The binder covers a surface of CdiIo1, a protein from Pseudomonadota, that is made up of helical segments and neighboring loops. Aromatic and aliphatic side chains lie there among charged ones, and both ends of the target chain contribute.

Target sequence: MYYLMIWDRYLASIGRDGCLDKVEIPLDVANFFFRLDVEQYPILSSLSFDDYDMFSGAQIDSLVGELCSVASINPLISETVELMVDIMLKVRALGKNILFDPFKVD

The starting design is a 69-residue minibinder: MSEEERRRKRERRRELLRRLFGFGRRYGLEEKLEELLEEKGVDPEDPDADELAIKDVFFALVLYYRAQQ

Folding the sequences together gives this model.
């Protein structure tokens, strides 16, 4: 599974689990993002299947904007997008990081 | 299309291919990767290779890897 997480860098730095919350992104939704036009969706289209992606601050705001835009043109993914945006707003409120983890099995 | 845009597109393709081959080496999928490149008509030496075709190969390889787990 592909996961979007609230990531606490301090907890991770002291050897604890940095994941404070997570939402599953189905692989077909992640592939849909991967195939998006890079000029319209530079962040979503750049997400990796082969490495972690980490975002903070204003990058999260830009990503939320891309998610809202793409959900308006593809209502089939709107439930997944809604969950992703909810977590990103929590991250902004907490002052933490977003971490995309393509390596989670469950 | 400007020369700068063409350069950026070629750089993106090189990076995608680097990541794809790195993924293949990391998980021992080199033989399957070659099969998928041929199947999708992607020449990794072509600087103008179709970006969506490279992404199709990449996603197919990811699906294959996950099916093995």
């Amino acid at each position: 599974m592909y996961y979007l997480m609230i990531w606490d860098r301090y907890l991770a730095s002291i050897g604890r689990d940095g994941c404070l919350d997570k939402v599953e992104i189905p692989l077909d939704v992640a592939n849909f993002f991967f195939r998006l036009d890079v000029e319209q969706y530079p962040i979503l289209s750049s997400l990796s299947f082969d490495d972690y992606d980490m975002f903070s601050g204003a990058q999260i705001d830009s990503l939320v904007g891309e998610l809202c835009s793409v959900a308006s043109i593809n209502p089939l993914i709107s439930e997944t997008v809604e969950l992703m945006v909810d977590i990103m707003l929590k991250v902004r409120a907490l002052g933490k990081n977003i971490l995309f983890d393509p390596f989670k099995v469950d | 299309m400007s020369e700068e845009e063409r350069r950026r597109k070629r750089e993106r393709r090189r990076e995608l291919l680097r990541r794809l081959f790195g993924f293949g080496r990391r998980y021992g999928l080199e033989e399957k990767l070659e099969e998928l490149l041929e199947e999708k008509g992607v020449d990794p030496e072509d600087p103008d290779a179709d970006e969506l075709a490279i992404k199709d190969v990449f996603f197919a390889l990811v699906l294959y890897y996950r099916a093995q787990q």

All structures and outcomes here are computed by a structure prediction model, and none has been measured experimentally. Each trial makes substitutions in the template, the best binder so far, and is compared with it.

## Trial 1: K55I

K55I replaces a lysine in binder helix 3, whose contacts are unknown because the starting design cannot be placed reliably on the target. The predicted effect is negative. The variant has no reliable placement either, so contacts cannot explain the result.

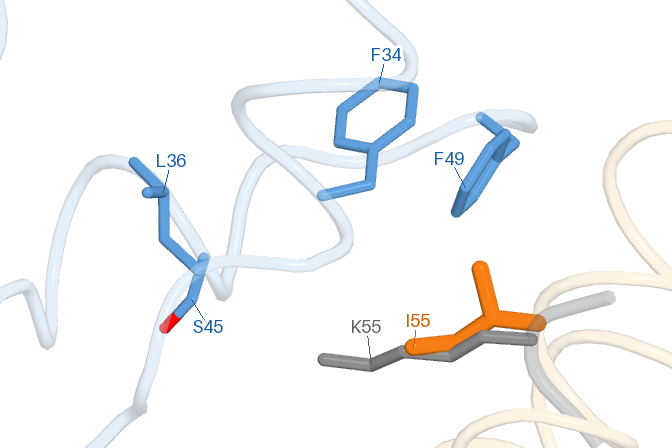
K55I near target Phe34, Leu36, Ser45 and Phe49, with the old side chain gray, the new one orange and target residues blue. Here and below, any dashes link polar atoms that lie close in one sampled model; the text goes by what most predictions agree on, which may be fewer bonds.

## Trial 2: R66P

R66P exchanges another helix 3 residue of unknown contacts for proline. Predicted affinity falls, and the binding mode remains unresolved. Proline lacks a backbone amide hydrogen and may disturb the helix.

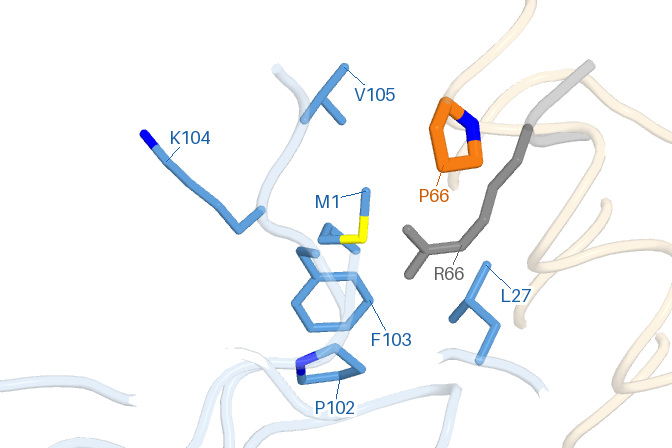
R66P beside target Met1, Leu27 and Pro102 through Val105.

## Trial 3: Y27M and V62S

Y27M in helix 1 accompanies V62S in helix 3, again with no contacts assignable to the old residues. The pair is predicted to be highly advantageous and becomes the template. A defined complex emerges in which binder Ser62 rests against target Phe49, while binder Met27 makes no consistent contact. Serine may fit beside the ring better than branched valine does, but neither substitution can be credited alone.

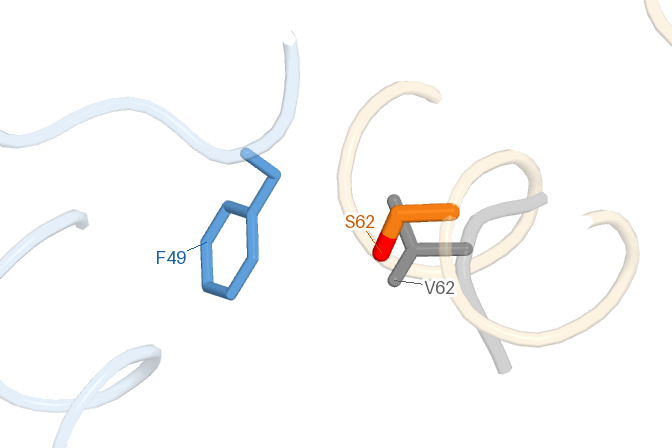
V62S next to target Phe49.

## Trial 4: R19H

R19H changes a helix 1 arginine that forms a salt bridge with target Asp50. Predicted affinity falls steeply, and the binder's position becomes uncertain. Histidine is shorter and mostly uncharged, so it probably cannot sustain the pairing with this acidic loop residue.

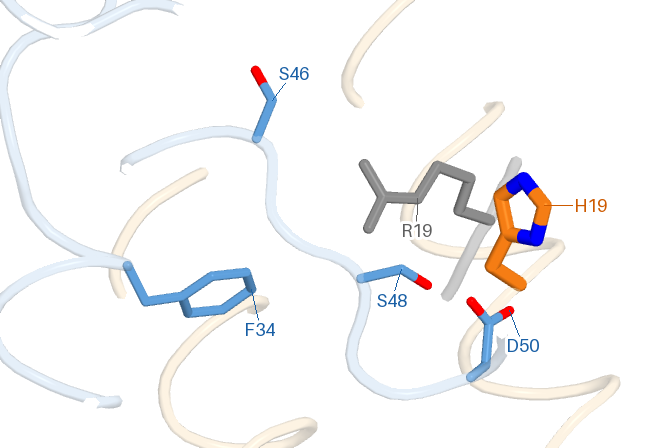
R19H with target Phe34, Ser46, Ser48 and Asp50.

## Trial 5: L63Y

L63Y enlarges a helix 3 leucine that only grazes target Leu27. The substitution is computed to be very unfavorable. No dependable arrangement of the complex remains, perhaps because the tyrosine ring needs more room than this position offers.

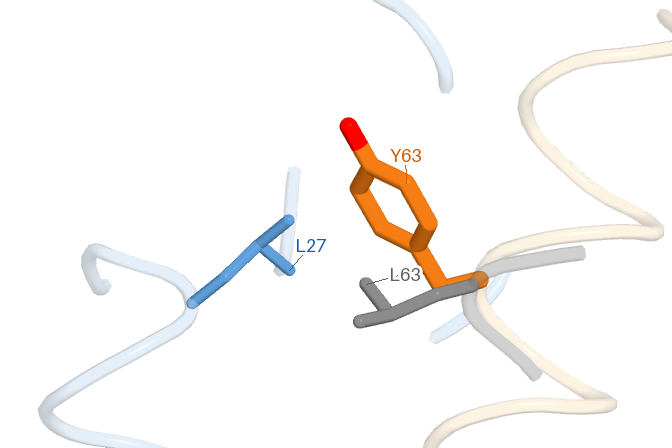
L63Y next to target Leu27.

## Trial 6: K55I and R66E

K55I and R66E remove two positive side chains from helix 3. Binder Lys55 lies against target Phe34 and hydrogen-bonds to its backbone, while binder Arg66 bonds to the backbone of target Met1 and Pro102 and rests on target Leu27. The predicted effect is strongly negative, and the new contacts cannot be determined. Neither replacement side chain normally donates hydrogen bonds, which suggests a cause without separating their contributions.

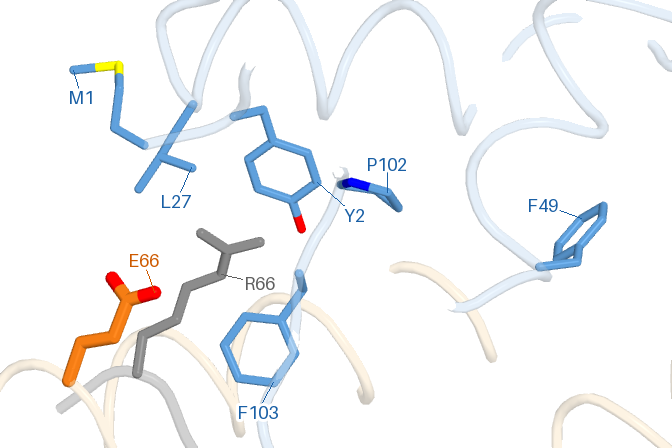
R66E among target Met1, Tyr2, Leu27, Phe49, Pro102 and Phe103.

## Trial 7: L16A and S62V

L16A shortens a helix 1 leucine in light contact with target Phe34, and S62V restores valine where serine meets target Phe49. Together they are predicted to be severely damaging, leaving the binder without a settled position. This fits a preference for a small residue at position 62, although the loss of leucine could also be responsible.

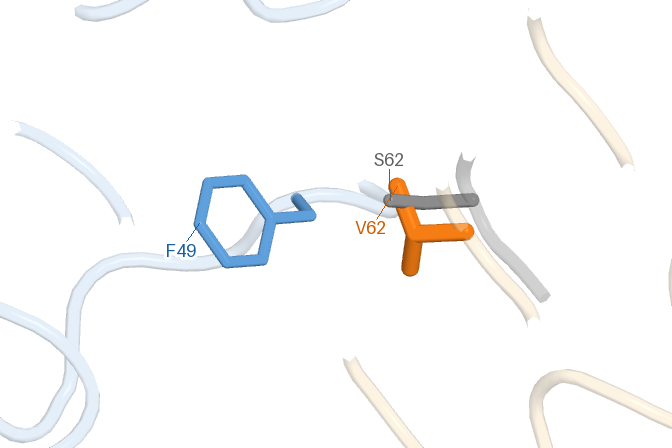
S62V beside target Phe49.

## Trial 8: F58M

F58M replaces a helix 3 ring that sits against target Phe34, Phe49 and Asp50. The change is predicted to destabilize the complex. Methionine still meets target Phe34 and Asp50 but loses Phe49, suggesting that its slender, flexible chain fills the space between the target's rings less well.

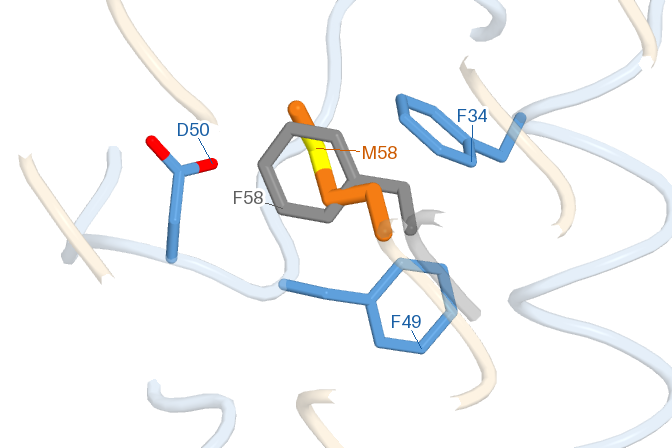
F58M with target Phe34, Phe49 and Asp50.

## Trial 9: Y65W

Y65W enlarges a helix 3 aromatic residue that contacts target Phe103. Predicted affinity rises sharply, and this variant is carried forward as the template. Binder Trp65 covers both Phe103 and Val105 of the target. Nearby, binder Arg66 gains a hydrogen bond to the backbone of target Lys104, and binder Gln69 meets target Val105. The broader indole probably gives the target's C-terminal loop more nonpolar surface to settle against.

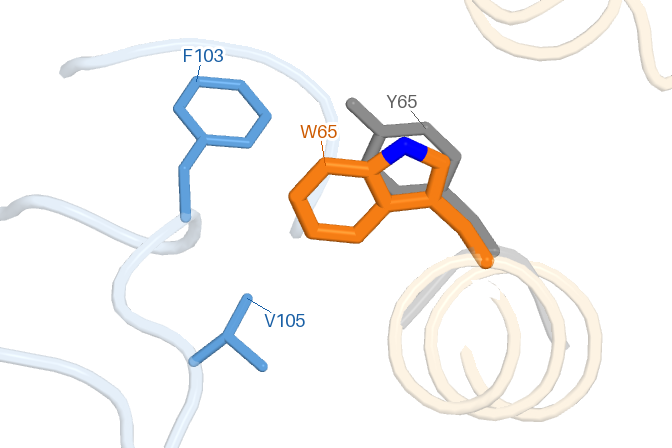
Y65W beside target Phe103 and Val105.

## Trial 10: R8F

R8F alters a helix 1 arginine that just brushes target Glu39. It is computed to be unfavorable, and the phenylalanine finds no lasting partner on the target. Even a peripheral arginine may supply an attraction to the glutamate that a neutral ring cannot.

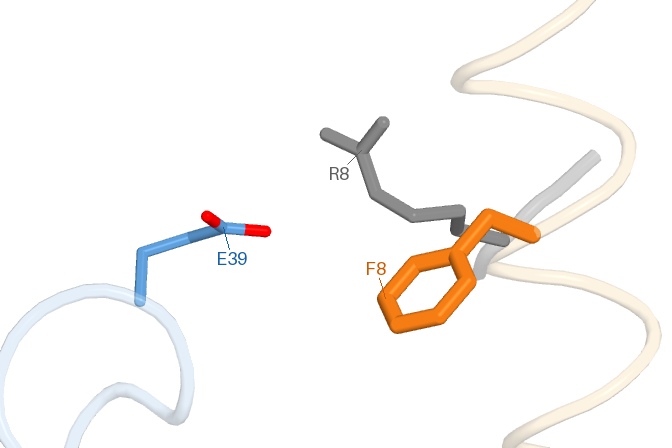
R8F near target Glu39.

## Trial 11: K55Y and F59I

K55Y and F59I both lie in helix 3, where the lysine bonds to the backbone of target Phe34 and the phenylalanine nestles against target Leu27, Asn31 and Phe49. The combination is predicted to destabilize the complex greatly, and no trustworthy binding mode results. Tyrosine may miss the backbone bond, isoleucine may underfill the space left by the ring, or both.

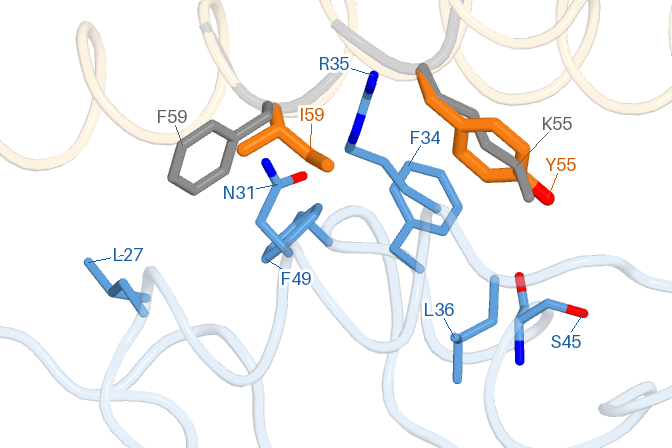
K55Y and F59I laid onto the template's pose, near target Leu27, Asn31, Phe34 and Phe49.

## Trial 12: M27I and F59L

M27I changes the helix 1 methionine, which in the current template contacts target Phe103, and F59L replaces the ring facing target Leu27, Asn31 and Phe49. The predicted effect is markedly negative, with the binder's placement in doubt. Both aliphatic replacements of binder Phe59 thus accompany large predicted losses. Its ring may be important, but neither replacement is tested alone.

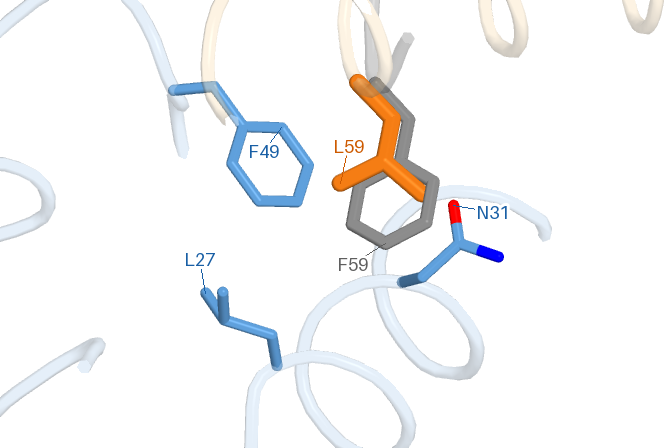
F59L with target Leu27, Asn31 and Phe49.

## Trial 13: F23E

F23E puts glutamate in place of a helix 1 phenylalanine lying against target Asp50. This is predicted to be highly damaging, and the model can no longer position the binder with confidence. Lost packing and repulsion between neighboring carboxylates are both plausible causes.

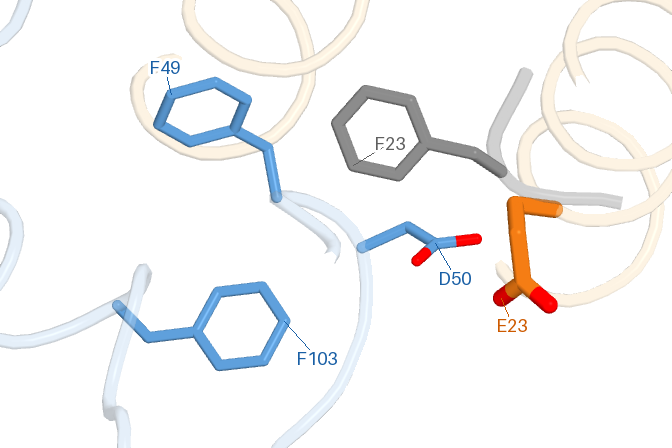
F23E near target Phe49, Asp50 and Phe103.

## Trial 14: R8A and R12E

R8A and R12E replace helix 1 arginines, the first skimming target Glu39 and the second resting on target Val38. Predicted affinity falls. Binder Ala8 has no persistent contact, and binder Glu12 only grazes target Val38. Reduced packing and a more negative helix near target Glu39 could each contribute.

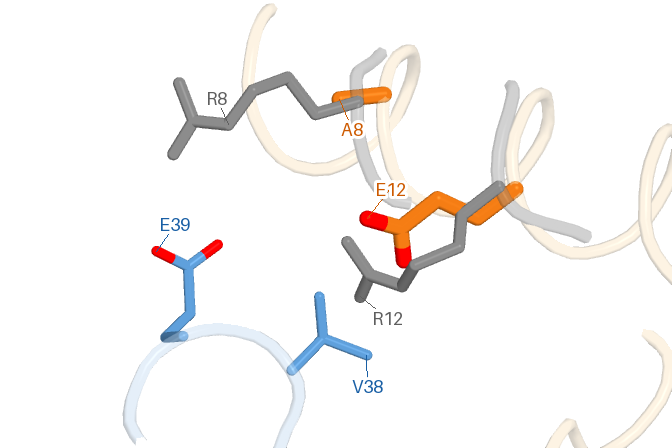
R12E and R8A beside target Val38 and Glu39.

## Trial 15: F58L

F58L places leucine at the helix 3 position contacting target Phe34, Phe49 and Asp50. It is predicted to be tolerated, with essentially no change, so the template keeps phenylalanine. Leucine preserves these contacts, although binder Arg26 loses its salt bridge with target Asp50. Comparison with methionine suggests that reaching target Phe49 matters more here than being aromatic.

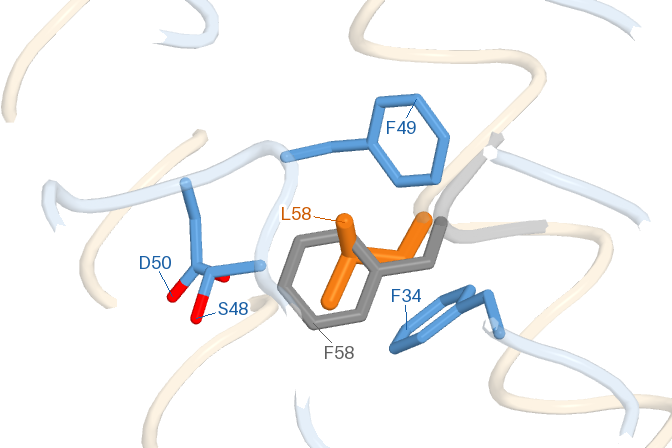
F58L with target Phe34, Ser48, Phe49 and Asp50.

## Trial 16: R12W and R66L

R12W replaces the helix 1 arginine on target Val38. R66L replaces the helix 3 arginine that touches target Leu27 and bonds to the target backbone at Met1, Pro102 and Lys104. The pair is computed to be strongly unfavorable.

Binder Trp12 contacts target Val38 and Ser46, and binder Arg8 and Lys9 gain salt bridges with target Glu39 and Asp37, respectively. However, binder Leu66 makes only glancing contacts with target Leu27 and the C-terminal loop, and binder Trp65 loses target Val105. The missing backbone bonds probably outweigh the added contacts, though the two substitutions are not separated.

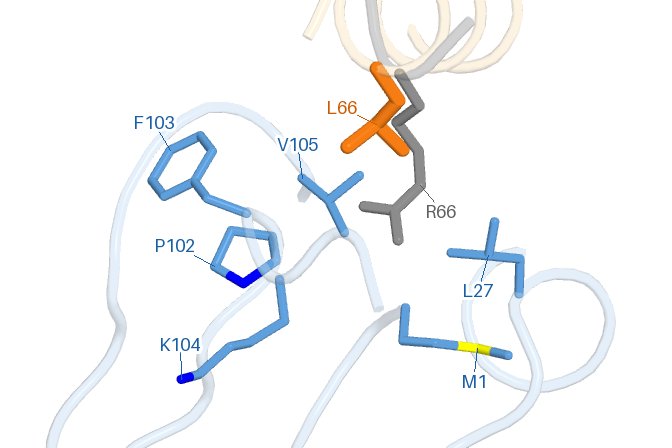
R66L beside target Met1, Leu27 and Pro102 through Val105.

## What the target wants from a binder

The best design is that of trial 9, which carries Y27M, V62S and Y65W. Its interface is confidently modelled, and it is predicted to bind far better than the starting design.

Final sequence: MSEEERRRKRERRRELLRRLFGFGRRMGLEEKLEELLEEKGVDPEDPDADELAIKDVFFALSLYWRAQQ

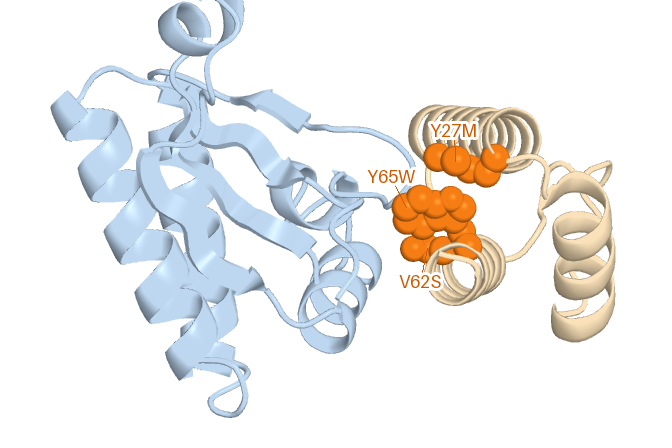
The final complex, with the target pale blue, the binder pale orange and side chains that differ from the start as orange spheres.

The predictions favor nonpolar packing from helix 3 across the target's Leu27, Phe34 and Phe49. Binder position 58 accepts phenylalanine or leucine, while paired substitutions point less firmly to phenylalanine at 59 and a small serine at 62. Tryptophan is preferred to tyrosine at binder position 65, where it covers target Val105 and, together with binder Met27, target Phe103.

Around this core, the predictions favor long, positively charged side chains. Binder Arg19 pairs with target Asp50, against which binder Phe23 also packs, whereas the salt bridge from binder Arg26 appears dispensable. Binder Lys55 and Arg66 donate hydrogen bonds to the target backbone, and binder Arg8 and Arg12 suit the edge at target Glu39 and Val38. Binder Leu52 and Asp56 engage target Arg35 but remain untested.

The predictions disfavor an acid facing target Asp50, histidine at binder position 19, methionine at 58, tyrosine at 63, proline at 66, and replacements that give up the hydrogen bonds to the target backbone.